The target is an RNA-binding S4 domain-containing protein from Acetobacteraceae.

Target sequence: MDAQRLDLWFFYARLAKSRNLCSNFIEKGTVRLNGQRILKAHSKVRVGDILTFPLPSAPMTIKVWQVLKLGNRRGPAPEAMQLYLDIKE

Starting nanobody binder: EVQLLESGGGEVQPGGSLRLSCAASGFTISKYLMSWYRQAPGKQREWVSTIIKSGTEGYAESVKGRFTISRDNAKNTLYLQMSSLRAEDTAVYYCATVDPSGVSAHSLDFEFYWGQGTLVTVKP

Modelled complex:
Amino acid sequence: MDAQRLDLWFFYARLAKSRNLCSNFIEKGTVRLNGQRILKAHSKVRVGDILTFPLPSAPMTIKVWQVLKLGNRRGPAPEAMQLYLDIKE
Amino acid sequence: EVQLLESGGGEVQPGGSLRLSCAASGFTISKYLMSWYRQAPGKQREWVSTIIKSGTEGYAESVKGRFTISRDNAKNTLYLQMSSLRAEDTAVYYCATVDPSGVSAHSLDFEFYWGQGTLVTVKP
């Protein structure tokens, strides 16, 4: 069972336009991994992990994503959406 | 009070099938994310499957095509139908939920609720 850096996974999931932006977002301390706040952009995520965070572009919108698979490239949006399950109310 | 109780585990031959049940109380399962996780001896707990409020299902790659998550809202019960079982499926299986009501614009806190687990043993 592999793990992937969260900044890279977010980049593949198209959370932000660059990996550097994804790293900066994580380091703000608003991301929780399985309920625990994380600050390190290189924190590892695994399939099944639950991420909770405010959308960078709309901070009043709280996203809850379950990691469905790890990424291997930054593809088009339909491919990126396959990396997670959006757990919306 | 949220409570989850798993049942249906046991011994099974390779290639066999089992159906696990998770009886929930203290909340209505159709309104929340419901998941199965498993933990083999000496290994970390790993995600198996999730069903969300809308009915969308997610599966770990290792079980896709062999396991089916479902729920019976009238019985407030979550199920995992397991088929084509293999030795590597041997584990204690846990029912879990996440209450996103604690996830808001003002807070990212939420609670994980876990069952006690049910043992599945696939004979070598």
């Amino acid at each position: 069972m592999d793990a992937q850096r969260l900044d890279l996974w977010f980049f593949y999931a198209r959370l932000a336009k660059s990996r550097n932006l994804c790293s900066n977002f994580i380091e703000k301390g608003t991301v929780r991994l399985n309920g625990q706040r994380i600050l390190k952009a290189h924190s590892k995520v695994r399939v099944g992990d639950i991420l909770t965070f405010p959308l960078p572009s709309a901070p009043m919108t709280i996203k809850v994503w379950q990691v469905l698979k790890l990424g291997n490239r930054r593809g088009p949006a339909p491919e990126a959406m396959q990396l997670y399950l959006d757990i919306k109310e | 009070e949220v409570q989850l109780l798993e049942s249906g585990g046991g011994e099974v031959q390779p290639g066999g099938s089992l159906r696990l049940s998770c009886a929930a109380s203290g909340f209505t399962i159709s309104k929340y994310l419901m998941s199965w996780y498993r933990q083999a001896p000496g290994k970390q707990r790993e995600w198996v499957s999730t069903i969300i409020k809308s009915g969308t299902e997610g599966y770990a790659e290792s079980v896709k095509g062999r396991f089916t998550i479902s729920r019976d809202n009238a019985k407030n019960t979550l199920y995992l139908q397991m088929s084509s079982l293999r030795a590597e499926d041997t584990a204690v299986y846990y029912c879990a939920t996440v209450d996103p009501s604690g996830v808001s614009a003002h807070s990212l806190d939420f609670e994980f609720y876990w069952g006690q687990g049910t043992l599945v043993t696939v004979k070598p």

Every verdict on binding, like every structure here, was computed rather than measured.

## Candidate 1: L108F

L108, in the binder's CDR3 loop, lay against target T30, R32, T52, F53, P54 and I62 (numbering runs sequentially along each chain). The prediction for L108F: essentially no change in binding.

Phenylalanine kept those partners except T52 and F53, while binder Y37 gained a hydrogen bond to the target's G48 backbone. The patch apparently accepted either hydrophobic side chain. The starting sequence remained the working design.

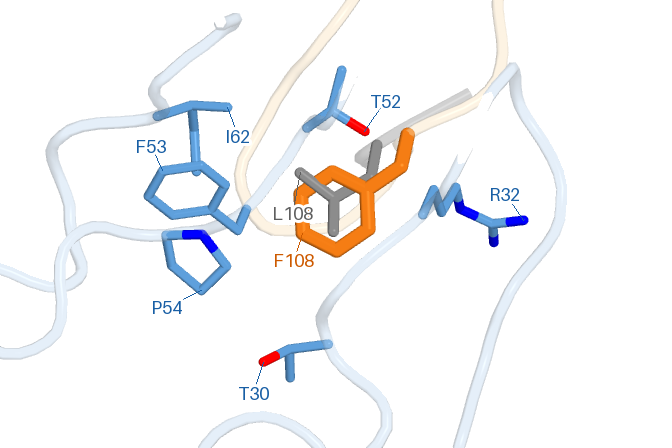
L108F beside target R32, P54 and I62, with the old side chain gray, the new one orange and target residues blue. These views use one predicted model apiece and draw its polar contacts as dashes; the text counts only contacts that most of the models share.

## Candidate 2: F112P

The ring of F112, further along CDR3, rested on target N34 and I50. What F112P produced was far weaker predicted binding.

The complex could no longer be modelled reliably. Proline restricts the backbone and lacks an amide hydrogen, so it may have distorted the loop.

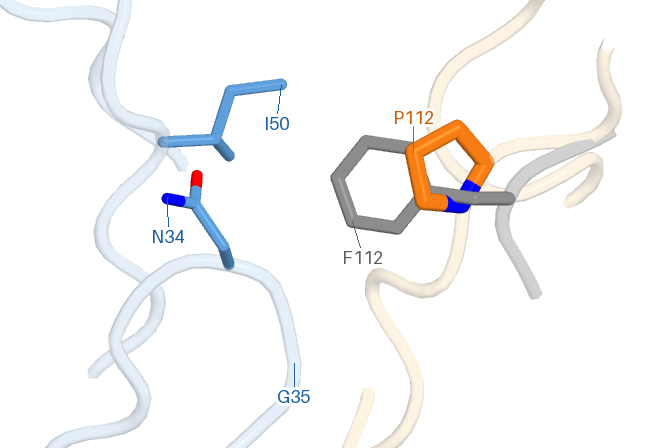
F112P laid onto the earlier design's pose, near target N34, G35 and I50.

## Candidate 3: I52K

Binder I52, in CDR2, touched target L85. Relative to the working design, I52K was predicted to strongly disfavor complex formation.

No dependable binding arrangement emerged. A likely cause was the cost of pulling a charged group out of water to sit beside leucine.

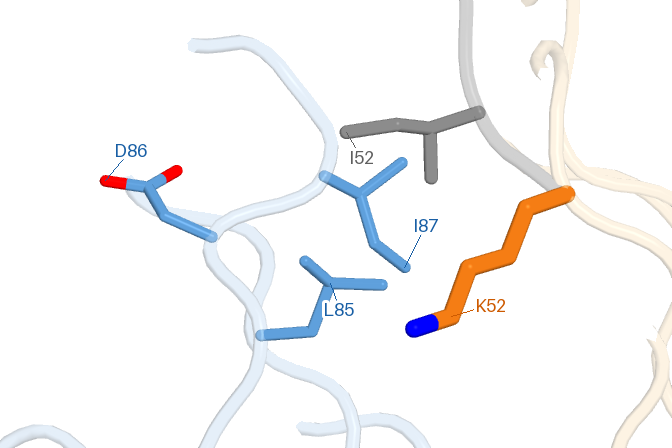
I52K with target L85, D86 and I87.

## Candidate 4: S104I

S104 in CDR3 only grazed target I62. Predicted affinity following S104I turned out about the same.

Isoleucine found no lasting partner, suggesting that this side chain contributed little. Elsewhere, the binder's L108 backbone gained a hydrogen bond to target R32, while binder V103 and A105 let go of target I62 and M60, respectively.

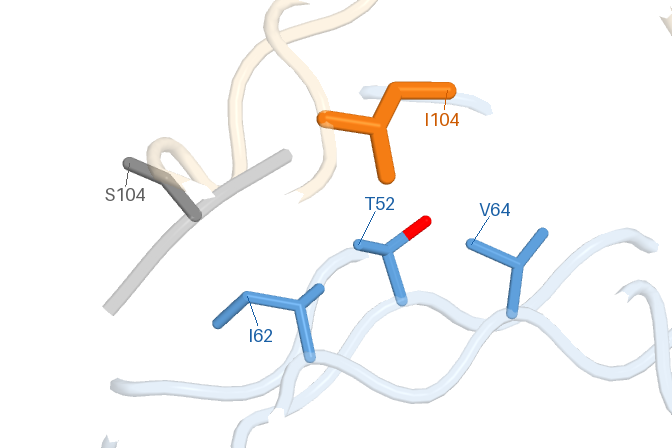
S104I near target T52, I62 and V64, with the old binder laid onto the new pose.

## Candidate 5: L33K

L33 in CDR1 leaned on target I87. With L33K, the modelled complex seemed much more loosely bound.

The binder had no convincing placement on the target. As at binder position 52, lysine probably brought charge to a spot suited to a nonpolar group.

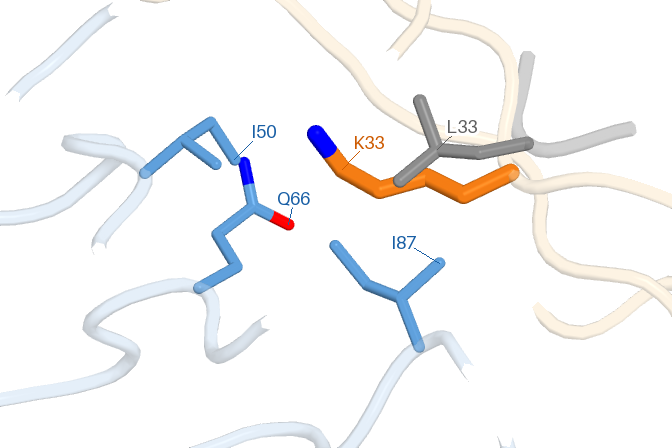
L33K with target I50, Q66 and I87.

## Candidate 6: P100L

P100 in CDR3 had no consistent contact with the target. Bearing the P100L replacement, the binder was predicted to bind far more strongly, and this became the working design.

Leucine reached target V64, a nonpolar strand residue. Binder E46 also met target M1, and the binder's L108 backbone hydrogen-bonded to target T52. Covering V64 plausibly helped, and removing proline may have let the loop settle.

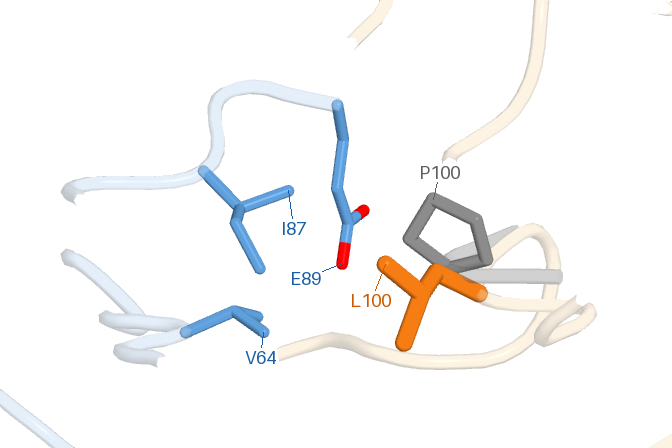
P100L with target V64, I87 and E89.

## Candidate 7: E57T

E57 in CDR2 had no regular partner on the target. The computed verdict on E57T: neither a better nor a worse binder.

Threonine made no stable contact either, so the lost charge was probably too far from the interface to matter.

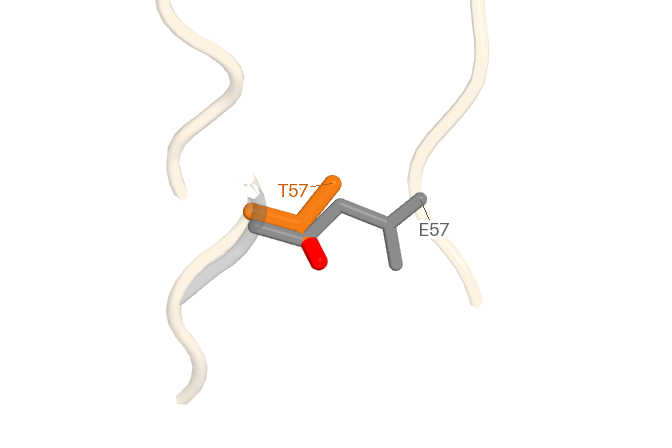
E57T, with no target residue close enough to draw.

## Candidate 8: T50W

Binder T50, in CDR2, formed a hydrogen bond with target Q66. T50W produced much weaker binding in the prediction.

Tryptophan still hydrogen-bonded to Q66 and pressed against both it and target L85, but the binder shifted. Although its Q44 gained a hydrogen bond to target R46, its L33, W47 and L108 lost their packing against target I87, L68 and R32, respectively. The bulky ring seemed to fit only at the expense of the wider interface.

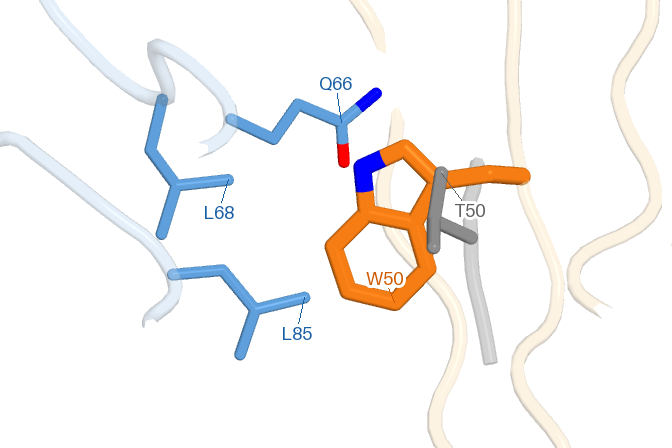
T50W with target Q66, L68 and L85.

## Candidate 9: T50L/F110Y

This candidate changed both binder T50, the partner of target Q66, and CDR3's F110, which touched target N34, G35, I50 and T52. Compared with the working design, T50L/F110Y was expected to make complex formation far less favorable.

L50 contacted target Q66 and L85 without the hydrogen bond. Y110 left target T52 but hydrogen-bonded to the G35 backbone. Binder L100 reached target I87, while binder E46 lost target M1 and binder L108 lost target T30 and T52. This result alone could not separate the two replacements.

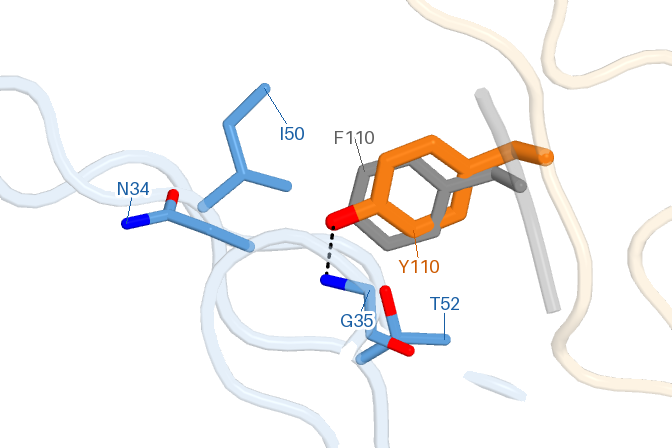
F110Y with target N34, G35, I50 and T52.

## Candidate 10: L108F

In the working design carrying P100L, binder L108 touched target T30, R32, F53 and I62, and its backbone hydrogen-bonded to T52. After L108F, computed affinity came out roughly unchanged.

The ring sat against target R32, P54 and I62, without that backbone bond. Its broader surface may have made up for the lost contacts. Leucine stayed.

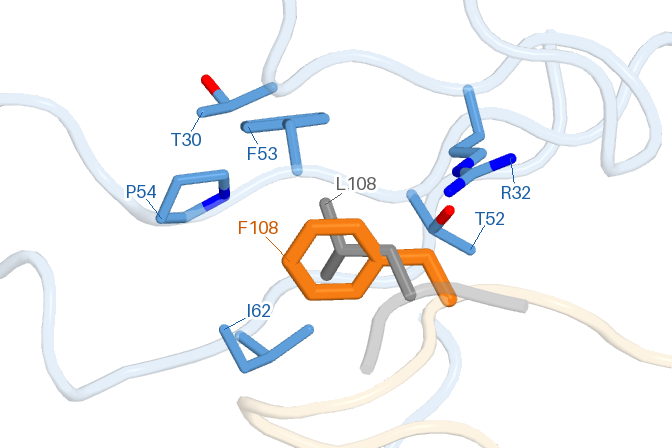
L108F among target T30, R32, T52, F53, P54 and I62.

## Candidate 11: T50L

Here T50L was made alone, removing the binder hydroxyl that faced target Q66. With it, the complex was predicted to be held far more loosely.

Leucine again touched target Q66 and L85 but offered no hydrogen bond. Binder E46 lost target M1, and new hydrogen bonds from binder Y37 and Q44 to target G48 and R46 did not compensate. Both added bulk and lost polarity may have hurt. T50L was thus enough to account for candidate 9, leaving the effect of F110Y unknown.

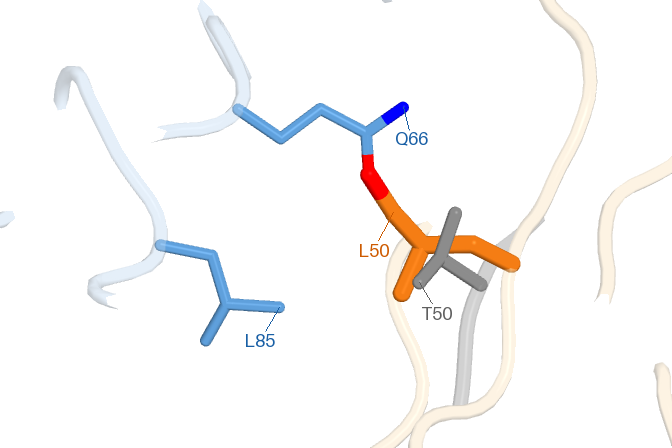
T50L with target Q66 and L85.

## Candidate 12: L33V

L33V shortened the CDR1 side chain resting on target I87. Carrying it, the binder was expected to bind more strongly, and L33V joined P100L in the working design.

Valine kept the I87 contact. Binder L100 gained target I87 and K88, and binder V103 also reached K88, although binder E46 lost target M1 and binder L108 lost target T30 and T52. A smaller side chain that was still nonpolar may have let CDR3 draw closer to the target's I87 loop.

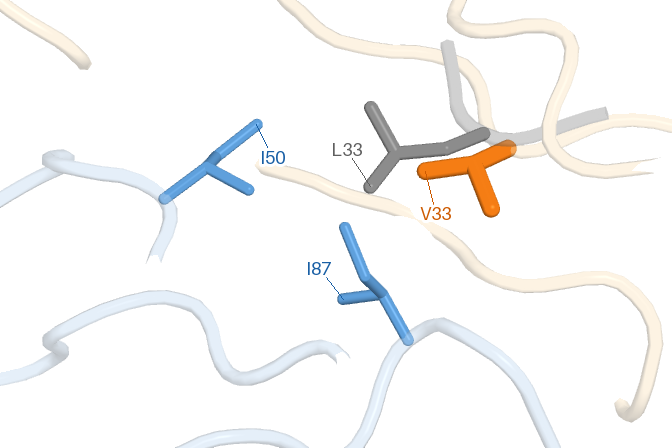
L33V with target I50 and I87.

## Candidate 13: K53R

K53 in CDR2 just brushed target E89. Against the working design, K53R seemed to leave predicted complex formation unaffected.

Arginine made fuller contact with E89, but both side chains are positive and may have served similarly beside this acidic residue. Lysine was kept.

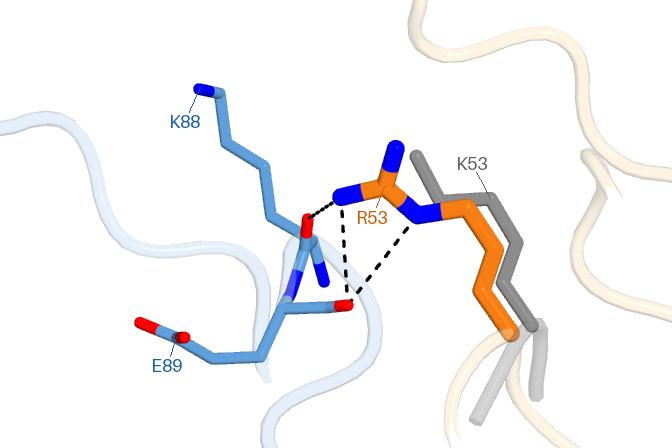
K53R with target K88 and E89.

## Candidate 14: S104N

Binder S104 still lay at the fringe of target I62. Modelled affinity after S104N proved much the same.

Asparagine also only skimmed I62. Together with S104I, this suggested a peripheral position, tolerant of polar and nonpolar groups alike.

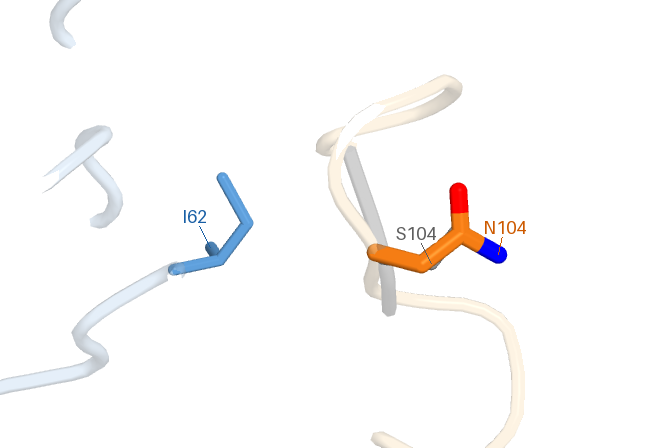
S104N beside target I62.

## Candidate 15: I52M

Binder I52 now lay across target L85 and I87. With I52M, the computed complex looked about as tightly bound.

Methionine kept both contacts and extended to target E89. Unlike lysine, it preserved an uncharged, hydrophobic surface, which was probably what mattered. The working design retained isoleucine.

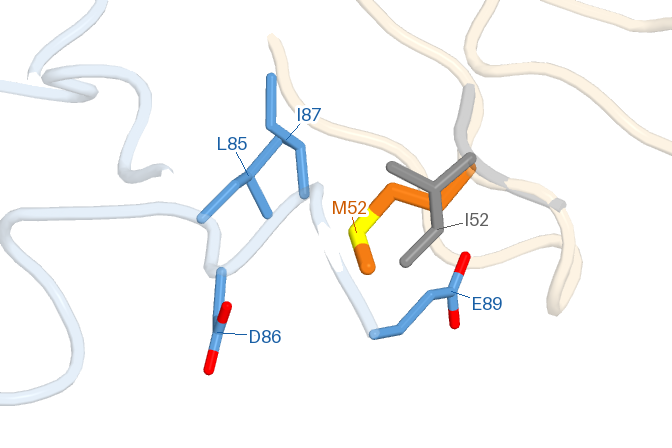
I52M with target L85, D86, I87 and E89.

## Candidate 16: T50M

By this point binder T50 touched target L85 as well as hydrogen-bonding to Q66. Bearing T50M, the binder was predicted to bind much less strongly.

Methionine contacted target Q66, L85 and I87, but the hydrogen bond disappeared. Binder I52 lost target L85, and binder L100 lost target K88, despite gains at binder V98 and L108. Even a flexible side chain apparently crowded its neighbors here.

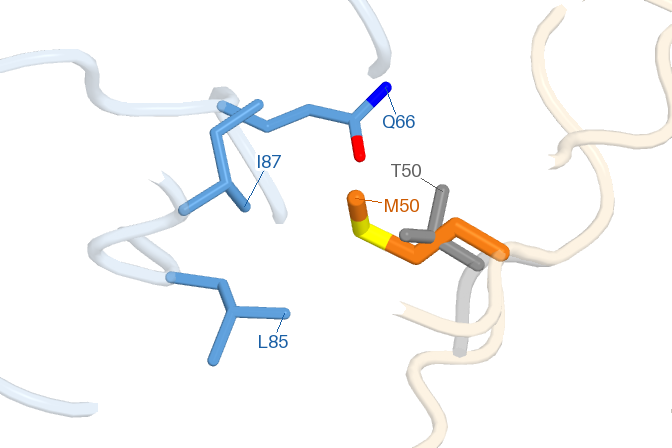
T50M with target Q66, L85 and I87.

## Candidate 17: V98L/F112L

In CDR3, V98 scarcely reached target I50, while F112 rested against it. The prediction for V98L/F112L: a better binder. Both replacements entered the working design.

L98 now packed against target I50, and L112 had no persistent target contact. The job of covering I50 seemed to pass from one position to the other, though neither replacement was tested alone. Since position 112 could give up its contact here, the trouble with F112P more plausibly lay in the backbone.

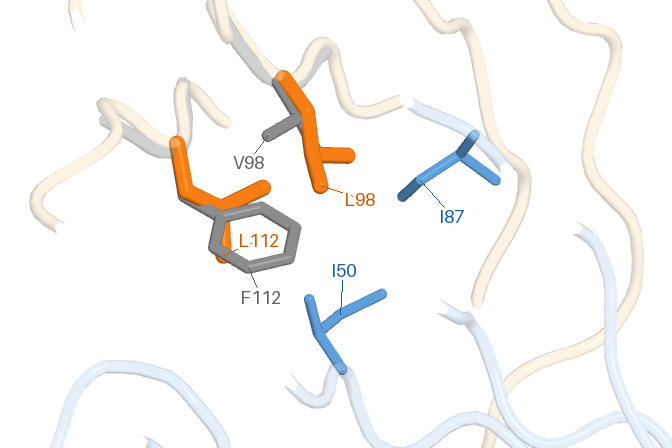
V98L/F112L with target I50 and I87.

## Candidate 18: T50Y

T50Y put an aromatic ring where binder T50 hydrogen-bonded to target Q66 and touched L85. What it produced was far weaker modelled binding.

Tyrosine contacted target L68 and L85, but neither it nor binder W47 kept a hydrogen bond to Q66. Binder I52 lost target I87 and binder L98 lost target I50, while binder L108 and F110 gained contacts. As with the other replacements at this position, excess size was the likeliest explanation.

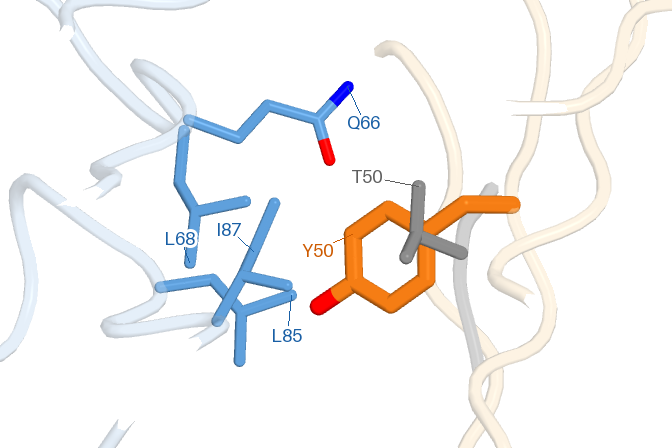
T50Y with target Q66, L68, L85 and I87.

## The final design and what the target wants

The best design carried L33V/V98L/P100L/F112L. Its interface was modelled with confidence, and it was predicted to bind far better than the start.

Final sequence: EVQLLESGGGEVQPGGSLRLSCAASGFTISKYVMSWYRQAPGKQREWVSTIIKSGTEGYAESVKGRFTISRDNAKNTLYLQMSSLRAEDTAVYYCATLDLSGVSAHSLDFELYWGQGTLVTVKP

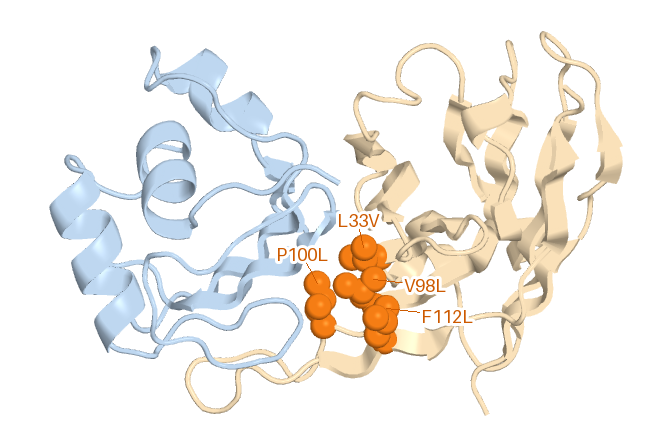
The whole final complex, with the target pale blue, the binder pale orange and side chains that differ from the start as orange spheres.

The predictions favored nonpolar cover for target I50, V64, L85 and I87. On the binder, that meant leucine at 100, a compact valine at 33, isoleucine or methionine at 52, and leucines at 98 and 112 as a pair. Binder position 108 accepted leucine or phenylalanine against target R32 and I62.

Facing target Q66, they favored a small, hydrogen-bonding threonine at binder position 50. Framework W47 also bonded to Q66, binder D109 formed a salt bridge with target R32, and binder F110 covered target I50, though none of these was varied alone.

The replacements tried at binder 53, 57 and 104 made little predicted difference. The choices to avoid were lysine at 33 or 52, proline at 112, and larger side chains at 50, even one that kept the hydrogen bond.